Interviewer: Let's start with the two sequences. The target is a DUF1801 domain-containing protein from Mucilaginibacter, possibly just one domain of it.
Target: LSKPEPYQSCLLALRDIILRANPDICHVRKYQVPFFTYKDKKLGYLWLNGKKLMLGFCVDKKLQMEINPDVKPKDKYESIQIDPNADLPVEFILQKLQHYIGLIKKVQ
The binder is a nanobody, numbered here straight along its chain.
Starting binder: QVQLQESGGGLVQAGGSLRLSCAASGSISDNYFMTWYRQAPGKQREWVATMNSQGFPYYASSVEGRFTLSRDNAKNTVYLQMNSLKPEDTAVYYCNLYQDGESYWGQGTQVTVSS

Backbone model:
């Protein structure tokens, strides 16, 4: 990480929270955007957009179509801005990780 | 279905300790979070600590260093060891299991810390 403080420490802490939540979560860099996968499926992303430190979650609609073609697929995205000077929203992050992992598991 | 039972609450002097237990029964997945929340009268429910299925603990900043999560896998039980208790820790403590997009809640156990 090459970002200035407090962003560097915050990014490392967030990365650690996310990677420790499940052993099948991996951190990858693709298309200049670092993101996290669960069993090779897109799970979320973490980036600094100007002054905004962003944590986002998603599920890939193509995978949903493969496993359950009777459900109209749509991308599910959500993101929050992280204040690097405040307590990290650990509970929220863990709940979202569990939720989105659950969606990926249903599609598989 | 999952059922949760909390126990171990009580009255304790400030500076004292209590250990809460959350016993789980039923169909538990290989990917879950078991979480302690607390709620004081007239306040919103507050996150305290979470343990994942691999045994890794996470703590709210207000309790880190004083509270410790542990687990007995043979009994499907998570424990919350609460040390250096303060009057502001007074609340009903709830155990929650979150798996596959669903929450399961216990009925709560009262912790009262007198000054």
């Amino acid at each position: 990480l090459s970002k200035p403080e407090p962003y560097q420490s915050c990014l490392l802490a967030l990365r650690d929270i996310i990677l420790r939540a499940n052993p099948d979560i991996c951190h990858v860099r693709k298309y200049q955007v670092p993101f996290f996968t669960y069993k090779d499926k897109k799970l979320g992303y973490l980036w600094l957009n100007g002054k905004k430190l962003m944590l986002g979650f998603c599920v890939d609609k193509k995978l949903q179509m493969e496993i359950n073609p009777d459900v109209k697929p749509k991308d599910k995205y959500e993101s929050i801005q992280i204040d690097p000077n405040a307590d990290l929203p650990v509970e929220f992050i863990l709940q979202k990780l569990q939720h989105y992992i659950g969606l990926i598991k249903k599609v598989q | 279905q999952v059922q949760l039972q909390e126990s171990g609450g009580g009255l304790v002097q400030a500076g004292g300790s209590l250990r809460l237990s959350c016993a789980a029964s039923g169909s538990i997945s290989d990917n879950y979070f078991m979480t302690w929340y607390r709620q004081a009268p007239g306040k919103q429910r507050e996150w305290v600590a979470t343990m994942n299925s691999q045994g890794f603990p996470y703590y709210a900043s207000s309790v880190e260093g004083r509270f410790t999560l542990s687990r007995d896998n043979a009994k499907n039980t998570v424990y919350l060891q609460m040390n250096s208790l303060k009057p502001e820790d007074t609340a009903v403590y709830y155990c929650n299991l979150y798996q596959d997009g669903e929450s399961y809640w216990g009925q709560g156990t009262q912790v009262t810390v007198s000054s």
How does the starting design sit?

Designer: Everything I describe, structures and outcomes alike, is computed rather than measured, so whether any of these designs really binds is unknown. In the model, the binder covers two helical stretches of the target and a nearby loop. On one side, binder Y58 packs on target I17, V90 and L94 and hydrogen-bonds to the backbone of I17 and A21. Its neighbor N52 bonds to the backbone of R20 and A21, T50 packs on L94, and Q54 rests on P23. In the first binding loop, F33 packs on target A21, L94 and Q98, N31 bonds to N22, and D30 forms a salt bridge with K105. Y98, in the third loop, lies against target Q98. Framework residues Y37, W47 and S61 reach target Q95, V90, E91 and D87.

Interviewer: How would T to N at position 50 with Y to L at position 58 change the interaction with the target?

Designer: It would weaken it, by a large margin, according to the prediction. T50 packs on target L94, and Y58 combines packing with hydrogen bonds to the backbone of I17 and A21. With both changed, the model no longer finds a dependable placement. Leucine is greasy but has no hydroxyl, so losing Y58's hydrogen bonds probably contributes, though the pair can't be separated. Both substitutions are dropped.

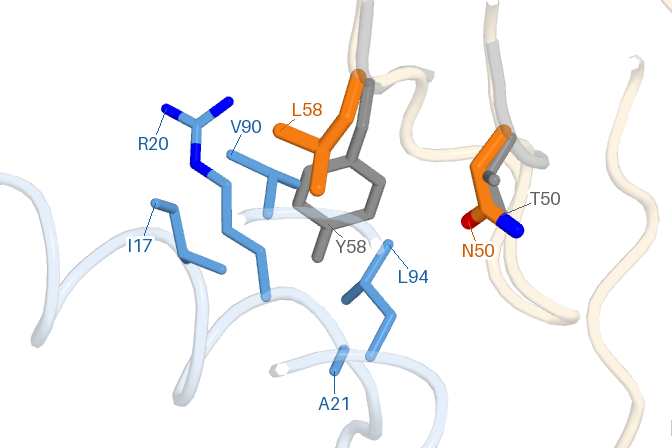
Y to L at position 58 and T to N at position 50, laid onto the earlier pose, with the old side chains gray, the new ones orange, and target residues I17, R20, A21, V90 and L94 blue. Only one of the repeated predictions is pictured each time, with dashes for its possible hydrogen bonds; the description keeps to bonds found in a majority of the models.

Interviewer: I'm worried N to H at position 52 with F to Y at position 56 might wreck binding. Should I be?

Designer: Yes, binding is predicted to worsen greatly. N52 hydrogen-bonds to the backbone of target R20 and A21, while F56 only grazes R20. The changed binder has no reliable modelled position. Histidine is bulkier than asparagine and may not fit the same spot, but this step alone can't say which substitution does the damage. The starting design remains the current lead.

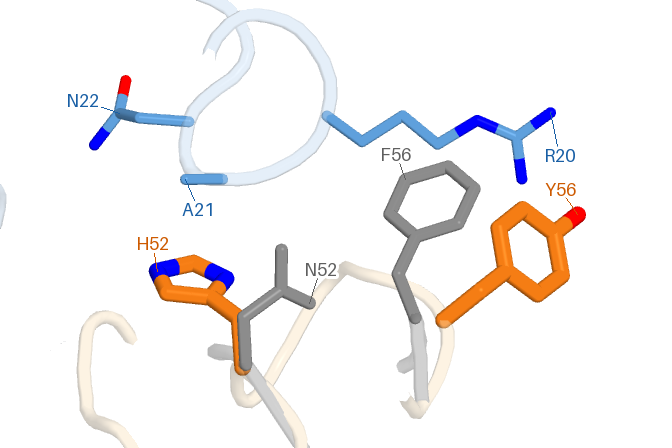
N to H at position 52 and F to Y at position 56, laid onto the earlier pose, near target residues R20, A21 and N22.

Interviewer: Does the Y to G variant at position 98 represent an improvement in binding to the target?

Designer: Yes, a plain improvement in the predictions, and it becomes the current lead. Binder Y98 packs on target Q98 and makes a backbone hydrogen bond to it; G98 hardly meets that residue. In exchange, binder D100 now packs on target K105. Acid against lysine is a favorable pairing of charges, which may outweigh the lost tyrosine contact.

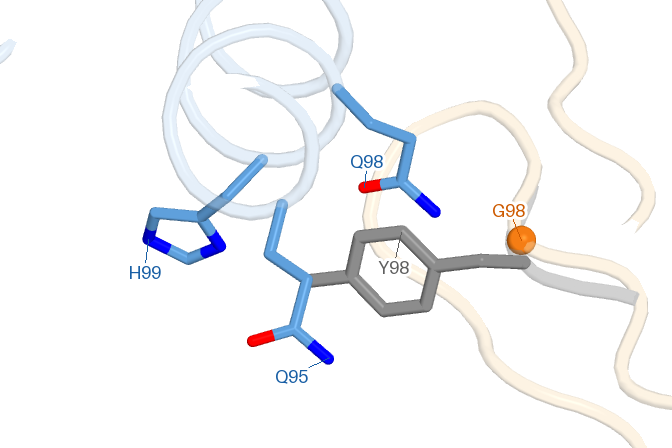
Y to G at position 98, near target residues Q95, Q98 and H99.

Interviewer: Rate F to Y at position 56, on its own this time: helps, hurts, or neutral?

Designer: Neutral, as predicted. In the current lead F56 packs on target R20, and Y56 does the same. Both are large aromatic side chains, so the added hydroxyl seems to bring nothing. This also makes H52 the likelier culprit in the earlier pairing, although the background has since changed. F56 stays.

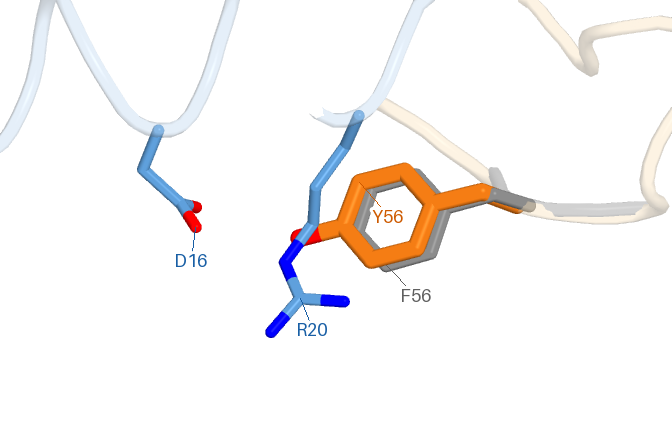
F to Y at position 56, near target residues D16 and R20.

Interviewer: How would D to S at position 30 with Q to N at position 54 change the interaction with the target?

Designer: It would weaken it severely, in the model's estimate. D30 holds a salt bridge with target K105, and Q54 packs on P23. Once both are replaced, the predicted complex loses its definite arrangement. Serine has no charge to offer a lysine, so the missing salt bridge is a reasonable suspect, but the shortened side chain at 54 may matter too. Neither is kept.

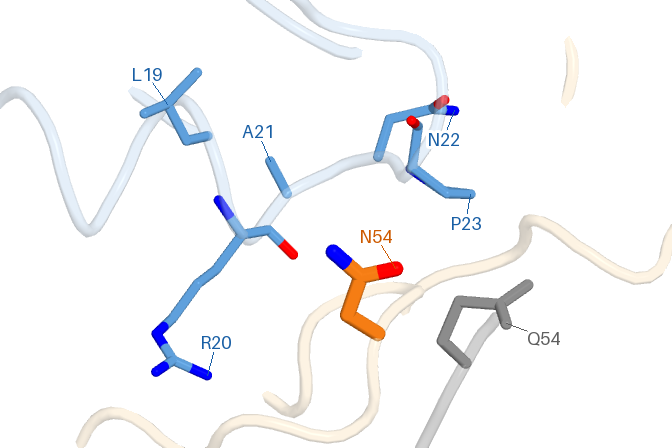
Q to N at position 54, near target residues L19, R20, A21, N22 and P23.

Interviewer: I'm worried S to N at position 29, Y to R at position 58 and D to Y at position 100 might wreck binding. Should I be?

Designer: Yes, binding is predicted to worsen sharply. S29 only brushes target K105, but Y58 has its packing and backbone hydrogen bonds on the helix, and D100 both packs on K105 and forms a salt bridge with it. The triple variant has no trustworthy pose. Removing the acid beside K105 likely costs something, as may putting a charge where Y58 packs; their shares are unknown. The current lead is unchanged.

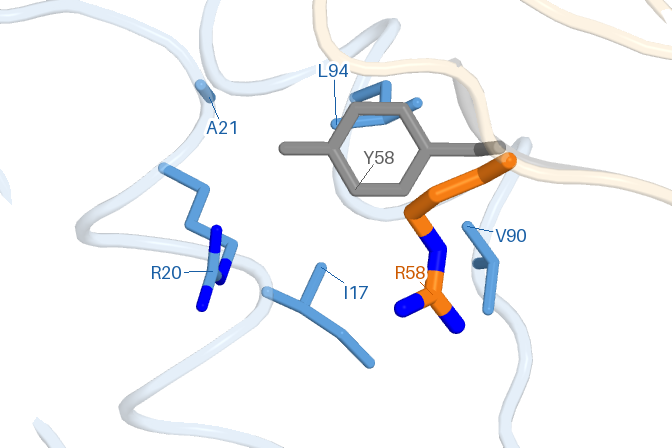
Y to R at position 58, laid onto the earlier pose, near target residues I17, R20, A21, V90 and L94.

Interviewer: Does the variant with N to K at position 31, Y to F at position 58 and E to R at position 102 represent an improvement in binding to the target?

Designer: No, a large regression by prediction. N31 hydrogen-bonds to target N22, Y58 plays its double role, and E102 makes a backbone hydrogen bond to Q98. The variant can't be placed with confidence. Phenylalanine keeps the ring of Y58 but lacks the hydroxyl, and the two new positive charges could also be unwelcome near K105. The step doesn't separate these effects, and all three substitutions are set aside.

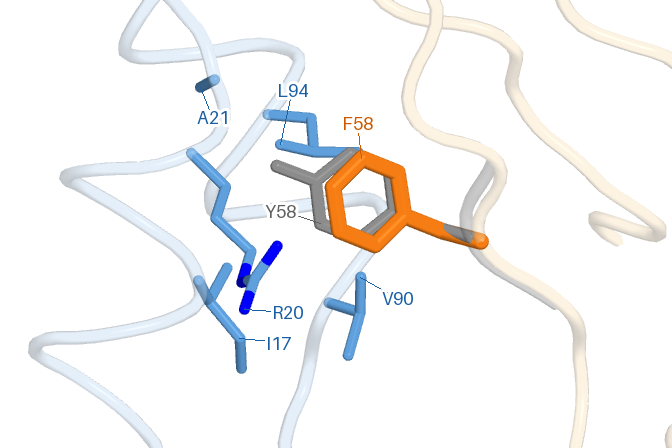
Y to F at position 58, laid onto the earlier pose, near target residues I17, R20, A21, V90 and L94.

Interviewer: Rate N to Q at position 31, F to S at position 33 and G to S at position 101 together: helps, hurts, or neutral?

Designer: Hurts, and badly, in the predictions. F33 packs on target A21, L94 and Q98; N31 bonds to N22; G101 makes a backbone hydrogen bond to Q98. No settled complex emerges with all three altered. Serine is too small and polar to replace phenylalanine's packing, which is probably part of the loss. The current lead keeps N31, F33 and G101.

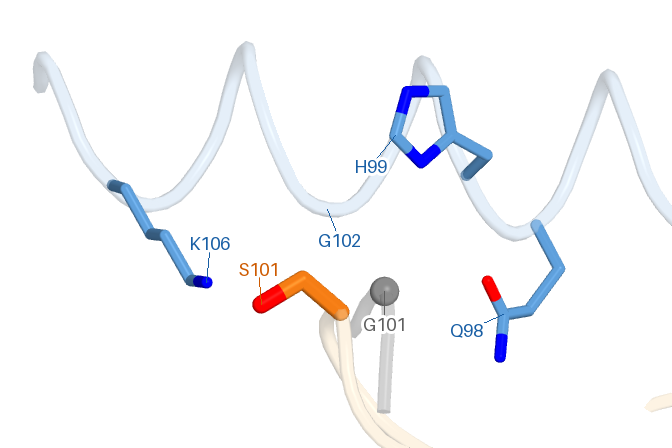
G to S at position 101, laid onto the earlier pose, near target residues Q98, H99, G102 and K106.

Interviewer: How would N to D at position 31 with G to N at position 98 change the interaction with the target?

Designer: It would strengthen it, plainly, if the prediction holds. N31 bonds only to target N22. D31 keeps that bond, adds one to Y38 and a backbone hydrogen bond to Q98, and forms a salt bridge with K105. N98 packs on target Q98 and makes a backbone hydrogen bond to it, where G98 had little contact. The new acid facing K105 is a likely contributor, but the two came together. Both carry forward in the new current lead.

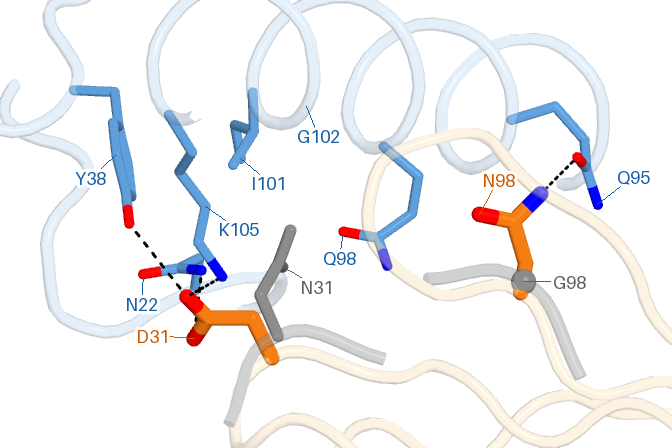
N to D at position 31 and G to N at position 98, near target residues N22, Y38, Q95, Q98, I101, G102 and K105.

Interviewer: I'm worried Y to R at position 32, F to G at position 56 and D to G at position 100 might wreck binding. Should I be?

Designer: Yes, a large loss of binding is predicted. R32 grazes target Q98 just as Y32 does. G56, however, barely reaches R20, and G100 gives up both the packing and the salt bridge with K105. D31 also loses its hydrogen bonds to N22 and Y38. Glycine has no side chain to replace an aromatic ring or an acid, which plausibly explains much of the drop. None of the three is adopted.

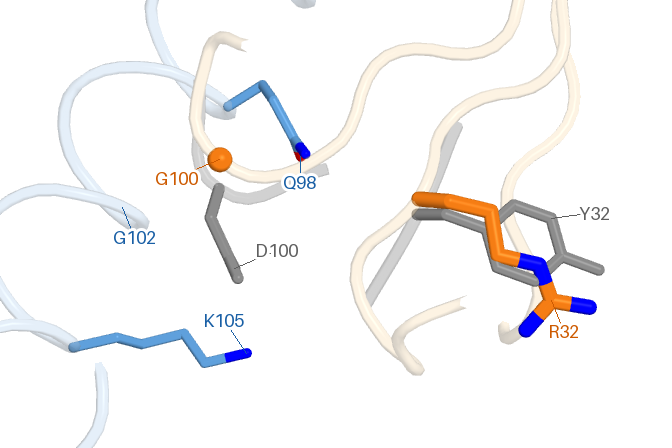
D to G at position 100 and Y to R at position 32, near target residues Q98, G102 and K105.

Interviewer: Does the variant with D to N at position 30, F to H at position 56 and N to K at position 98 represent an improvement in binding to the target?

Designer: No, a steep regression, as modelled. D30 only skims target K105 in the current lead, and N30 has no steady contact. H56 still packs on R20. K98 still packs on target Q98 but loses its backbone hydrogen bond; D31 loses its own to Q98, and D100 no longer packs on K105. Together the changes remove a negative charge and add a positive one near a lysine, a probable handicap. The current lead stands.

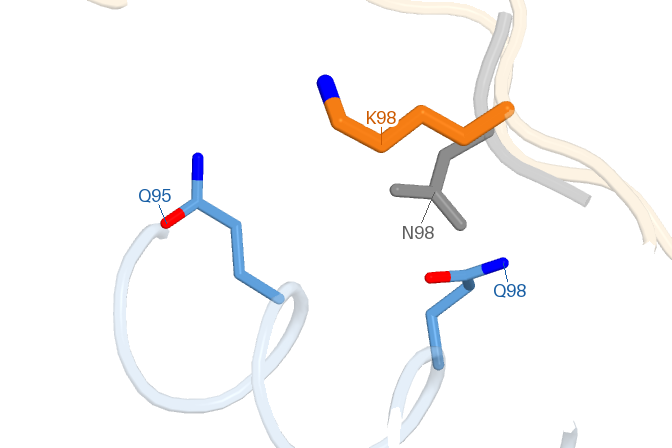
N to K at position 98, near target residues Q95 and Q98.

Interviewer: Rate F to T at position 33, F to Y at position 56 and Y to R at position 58 together: helps, hurts, or neutral?

Designer: Hurts, by a wide predicted margin. F33 and Y58 both pack on target L94, F33 also covering A21 and Q98, and Y58 covering I17 and V90. With the trio in place, the binder's modelled position is unreliable. F56Y is neutral alone in an earlier background, so suspicion falls on T33 and R58, which swap aromatic rings for a small polar group and a charged one. All three are rejected.

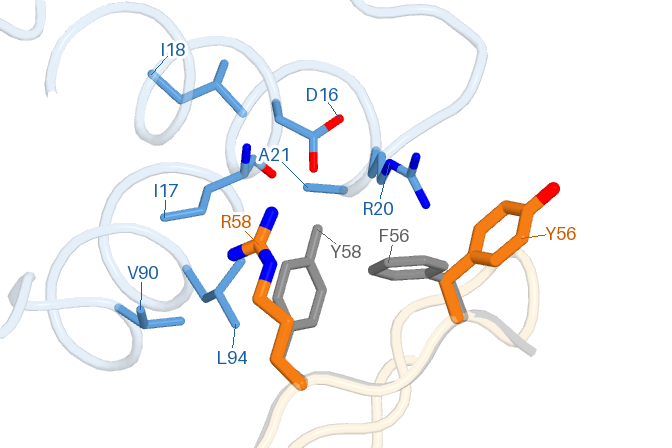
Y to R at position 58 and F to Y at position 56, laid onto the earlier pose, near target residues D16, I17, I18, R20, A21, V90 and L94.

Interviewer: How would Q to L at position 54 change the interaction with the target?

Designer: It would weaken it, plainly though not drastically, in the prediction. Q54 packs on target P23, and L54 does too. The listed contacts therefore don't explain the decline. Leucine gives up glutamine's polarity, but how that matters here isn't visible. Q54 remains.

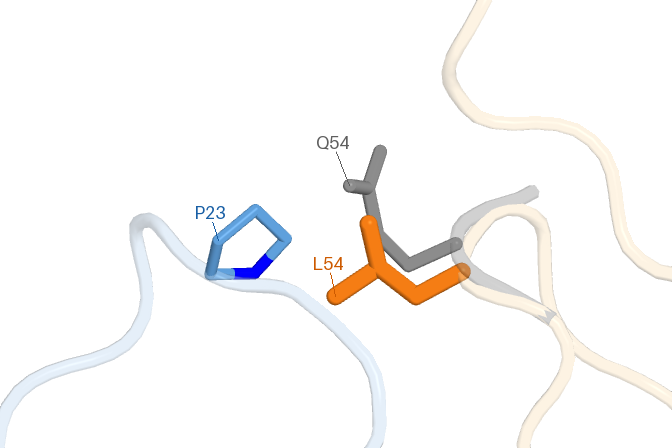
Q to L at position 54, near target residue P23.

Interviewer: I'm worried T to D at position 50 with Y to W at position 58 might wreck binding. Should I be?

Designer: Yes, binding is predicted to worsen greatly. T50 packs on target L94, and Y58 packs nearby while bonding to the backbone of I17 and A21. The altered pair yields no convincing complex. An acid is poorly suited to greasy L94, and tryptophan is larger than tyrosine and lacks its hydroxyl, so either could be at fault. The current lead retains T50 and Y58.

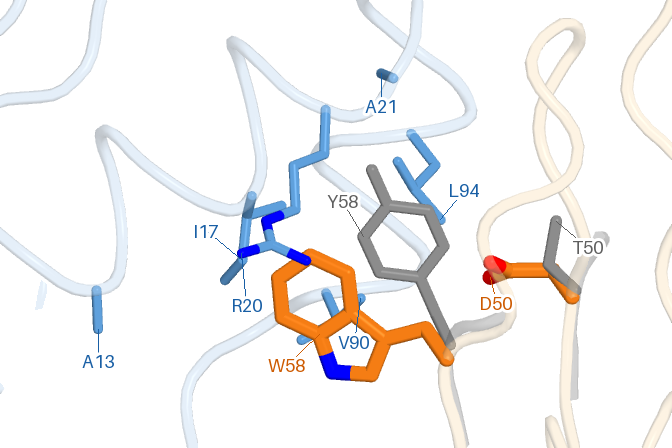
Y to W at position 58 and T to D at position 50, laid onto the earlier pose, near target residues A13, I17, R20, A21, V90 and L94.

Interviewer: Does the variant with S to N at position 29, S to A at position 53 and S to K at position 103 represent an improvement in binding to the target?

Designer: Yes, a plain predicted improvement, and all three carry forward into a new current lead. None of the original serines has a steady contact with the target. N29 comes to skim K105, K103 lightly meets Q95, and A53 still touches nothing. Those contacts are too slight to account for the gain, and no single substitution can claim it.

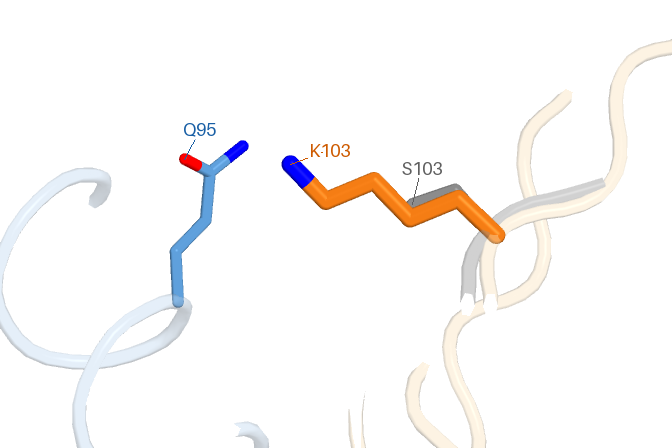
S to K at position 103, near target residue Q95.

Interviewer: Rate F to Y at position 56 in this new background: helps, hurts, or neutral?

Designer: Neutral again, by prediction. Y56 packs on target R20 as F56 does. The likeness of the two rings probably explains why the swap makes so little difference. F56 is kept.

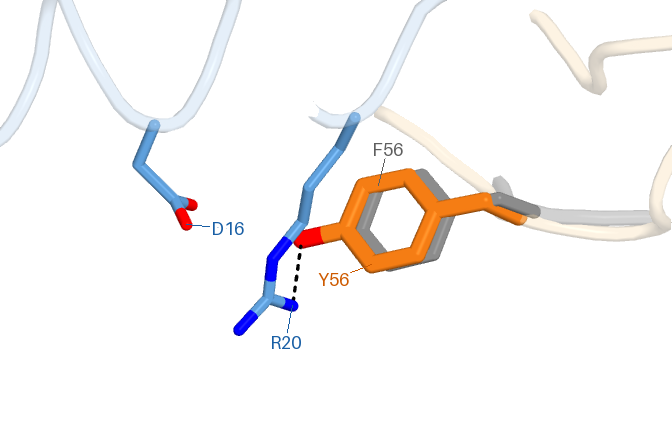
F to Y at position 56 in the newer background, near target residues D16 and R20.

Interviewer: How would N to Y at position 52 change the interaction with the target?

Designer: It would weaken it severely, the prediction says. N52 hydrogen-bonds to the backbone of target R20 and A21. Y52 loses both bonds, though it packs on A21, N22 and P23 and bonds to N22. More contact surface evidently doesn't compensate, perhaps because the bulky ring can't take over asparagine's compact polar role. N52 stays.

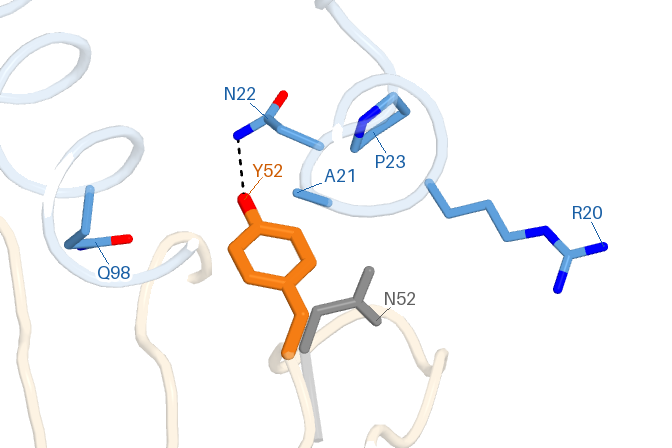
N to Y at position 52, near target residues R20, A21, N22, P23 and Q98.

Interviewer: Which design is the overall best, then?

Designer: The one that already held the lead before the tyrosine at 52. It carries N29, D31, A53, N98 and K103, and is predicted to bind far better than the start, with a confident modelled interface.
Best design: QVQLQESGGGLVQAGGSLRLSCAASGSINDDYFMTWYRQAPGKQREWVATMNAQGFPYYASSVEGRFTLSRDNAKNTVYLQMNSLKPEDTAVYYCNLNQDGEKYWGQGTQVTVSS

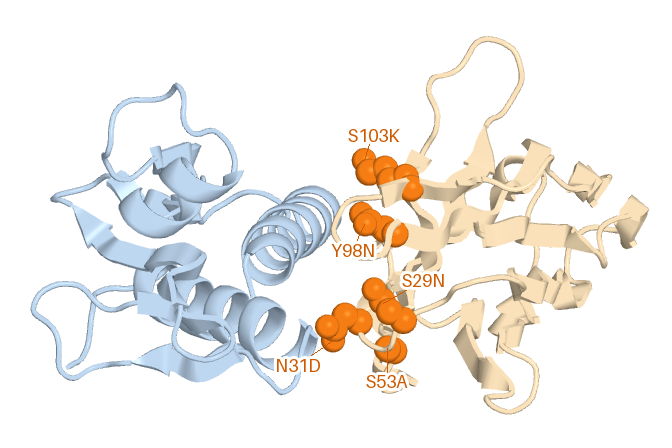
The whole complex, with the target pale blue, the binder pale orange, and the side chains that differ from the start shown as orange spheres.

Interviewer: What does this target want from a binder?

Designer: The predictions favor a tyrosine at binder position 58, packing on target I17, V90 and L94 while bonding to the backbone of I17 and A21. Leucine, phenylalanine, tryptophan and arginine all appear in failed combinations, though never alone. Position 52 favors a compact asparagine: tyrosine alone is much worse, and histidine fails beside a substitution that is neutral elsewhere.

Around target K105, negative charge looks useful. D31 and D100 both form salt bridges with it in the best design, so avoid adding positive charge there or removing the acids. That evidence comes mostly from combined substitutions. K103, which meets Q95 instead, shows that lysine isn't excluded everywhere.

Position 33 favors a large aromatic over A21, L94 and Q98, with serine and threonine both in failed sets. Position 50 favors a small threonine against L94; asparagine and aspartate appear only in failures. At 56, phenylalanine and tyrosine serve equally well against R20. Glutamine is the better choice at 54, even though leucine keeps the contact with P23.

At 98, a bulky tyrosine isn't needed: glycine improves on it, and asparagine arrives with a further gain alongside D31. Framework Y37 and W47 also contribute contacts to target V90, E91 and Q95, but they are never varied, so their importance remains an open question.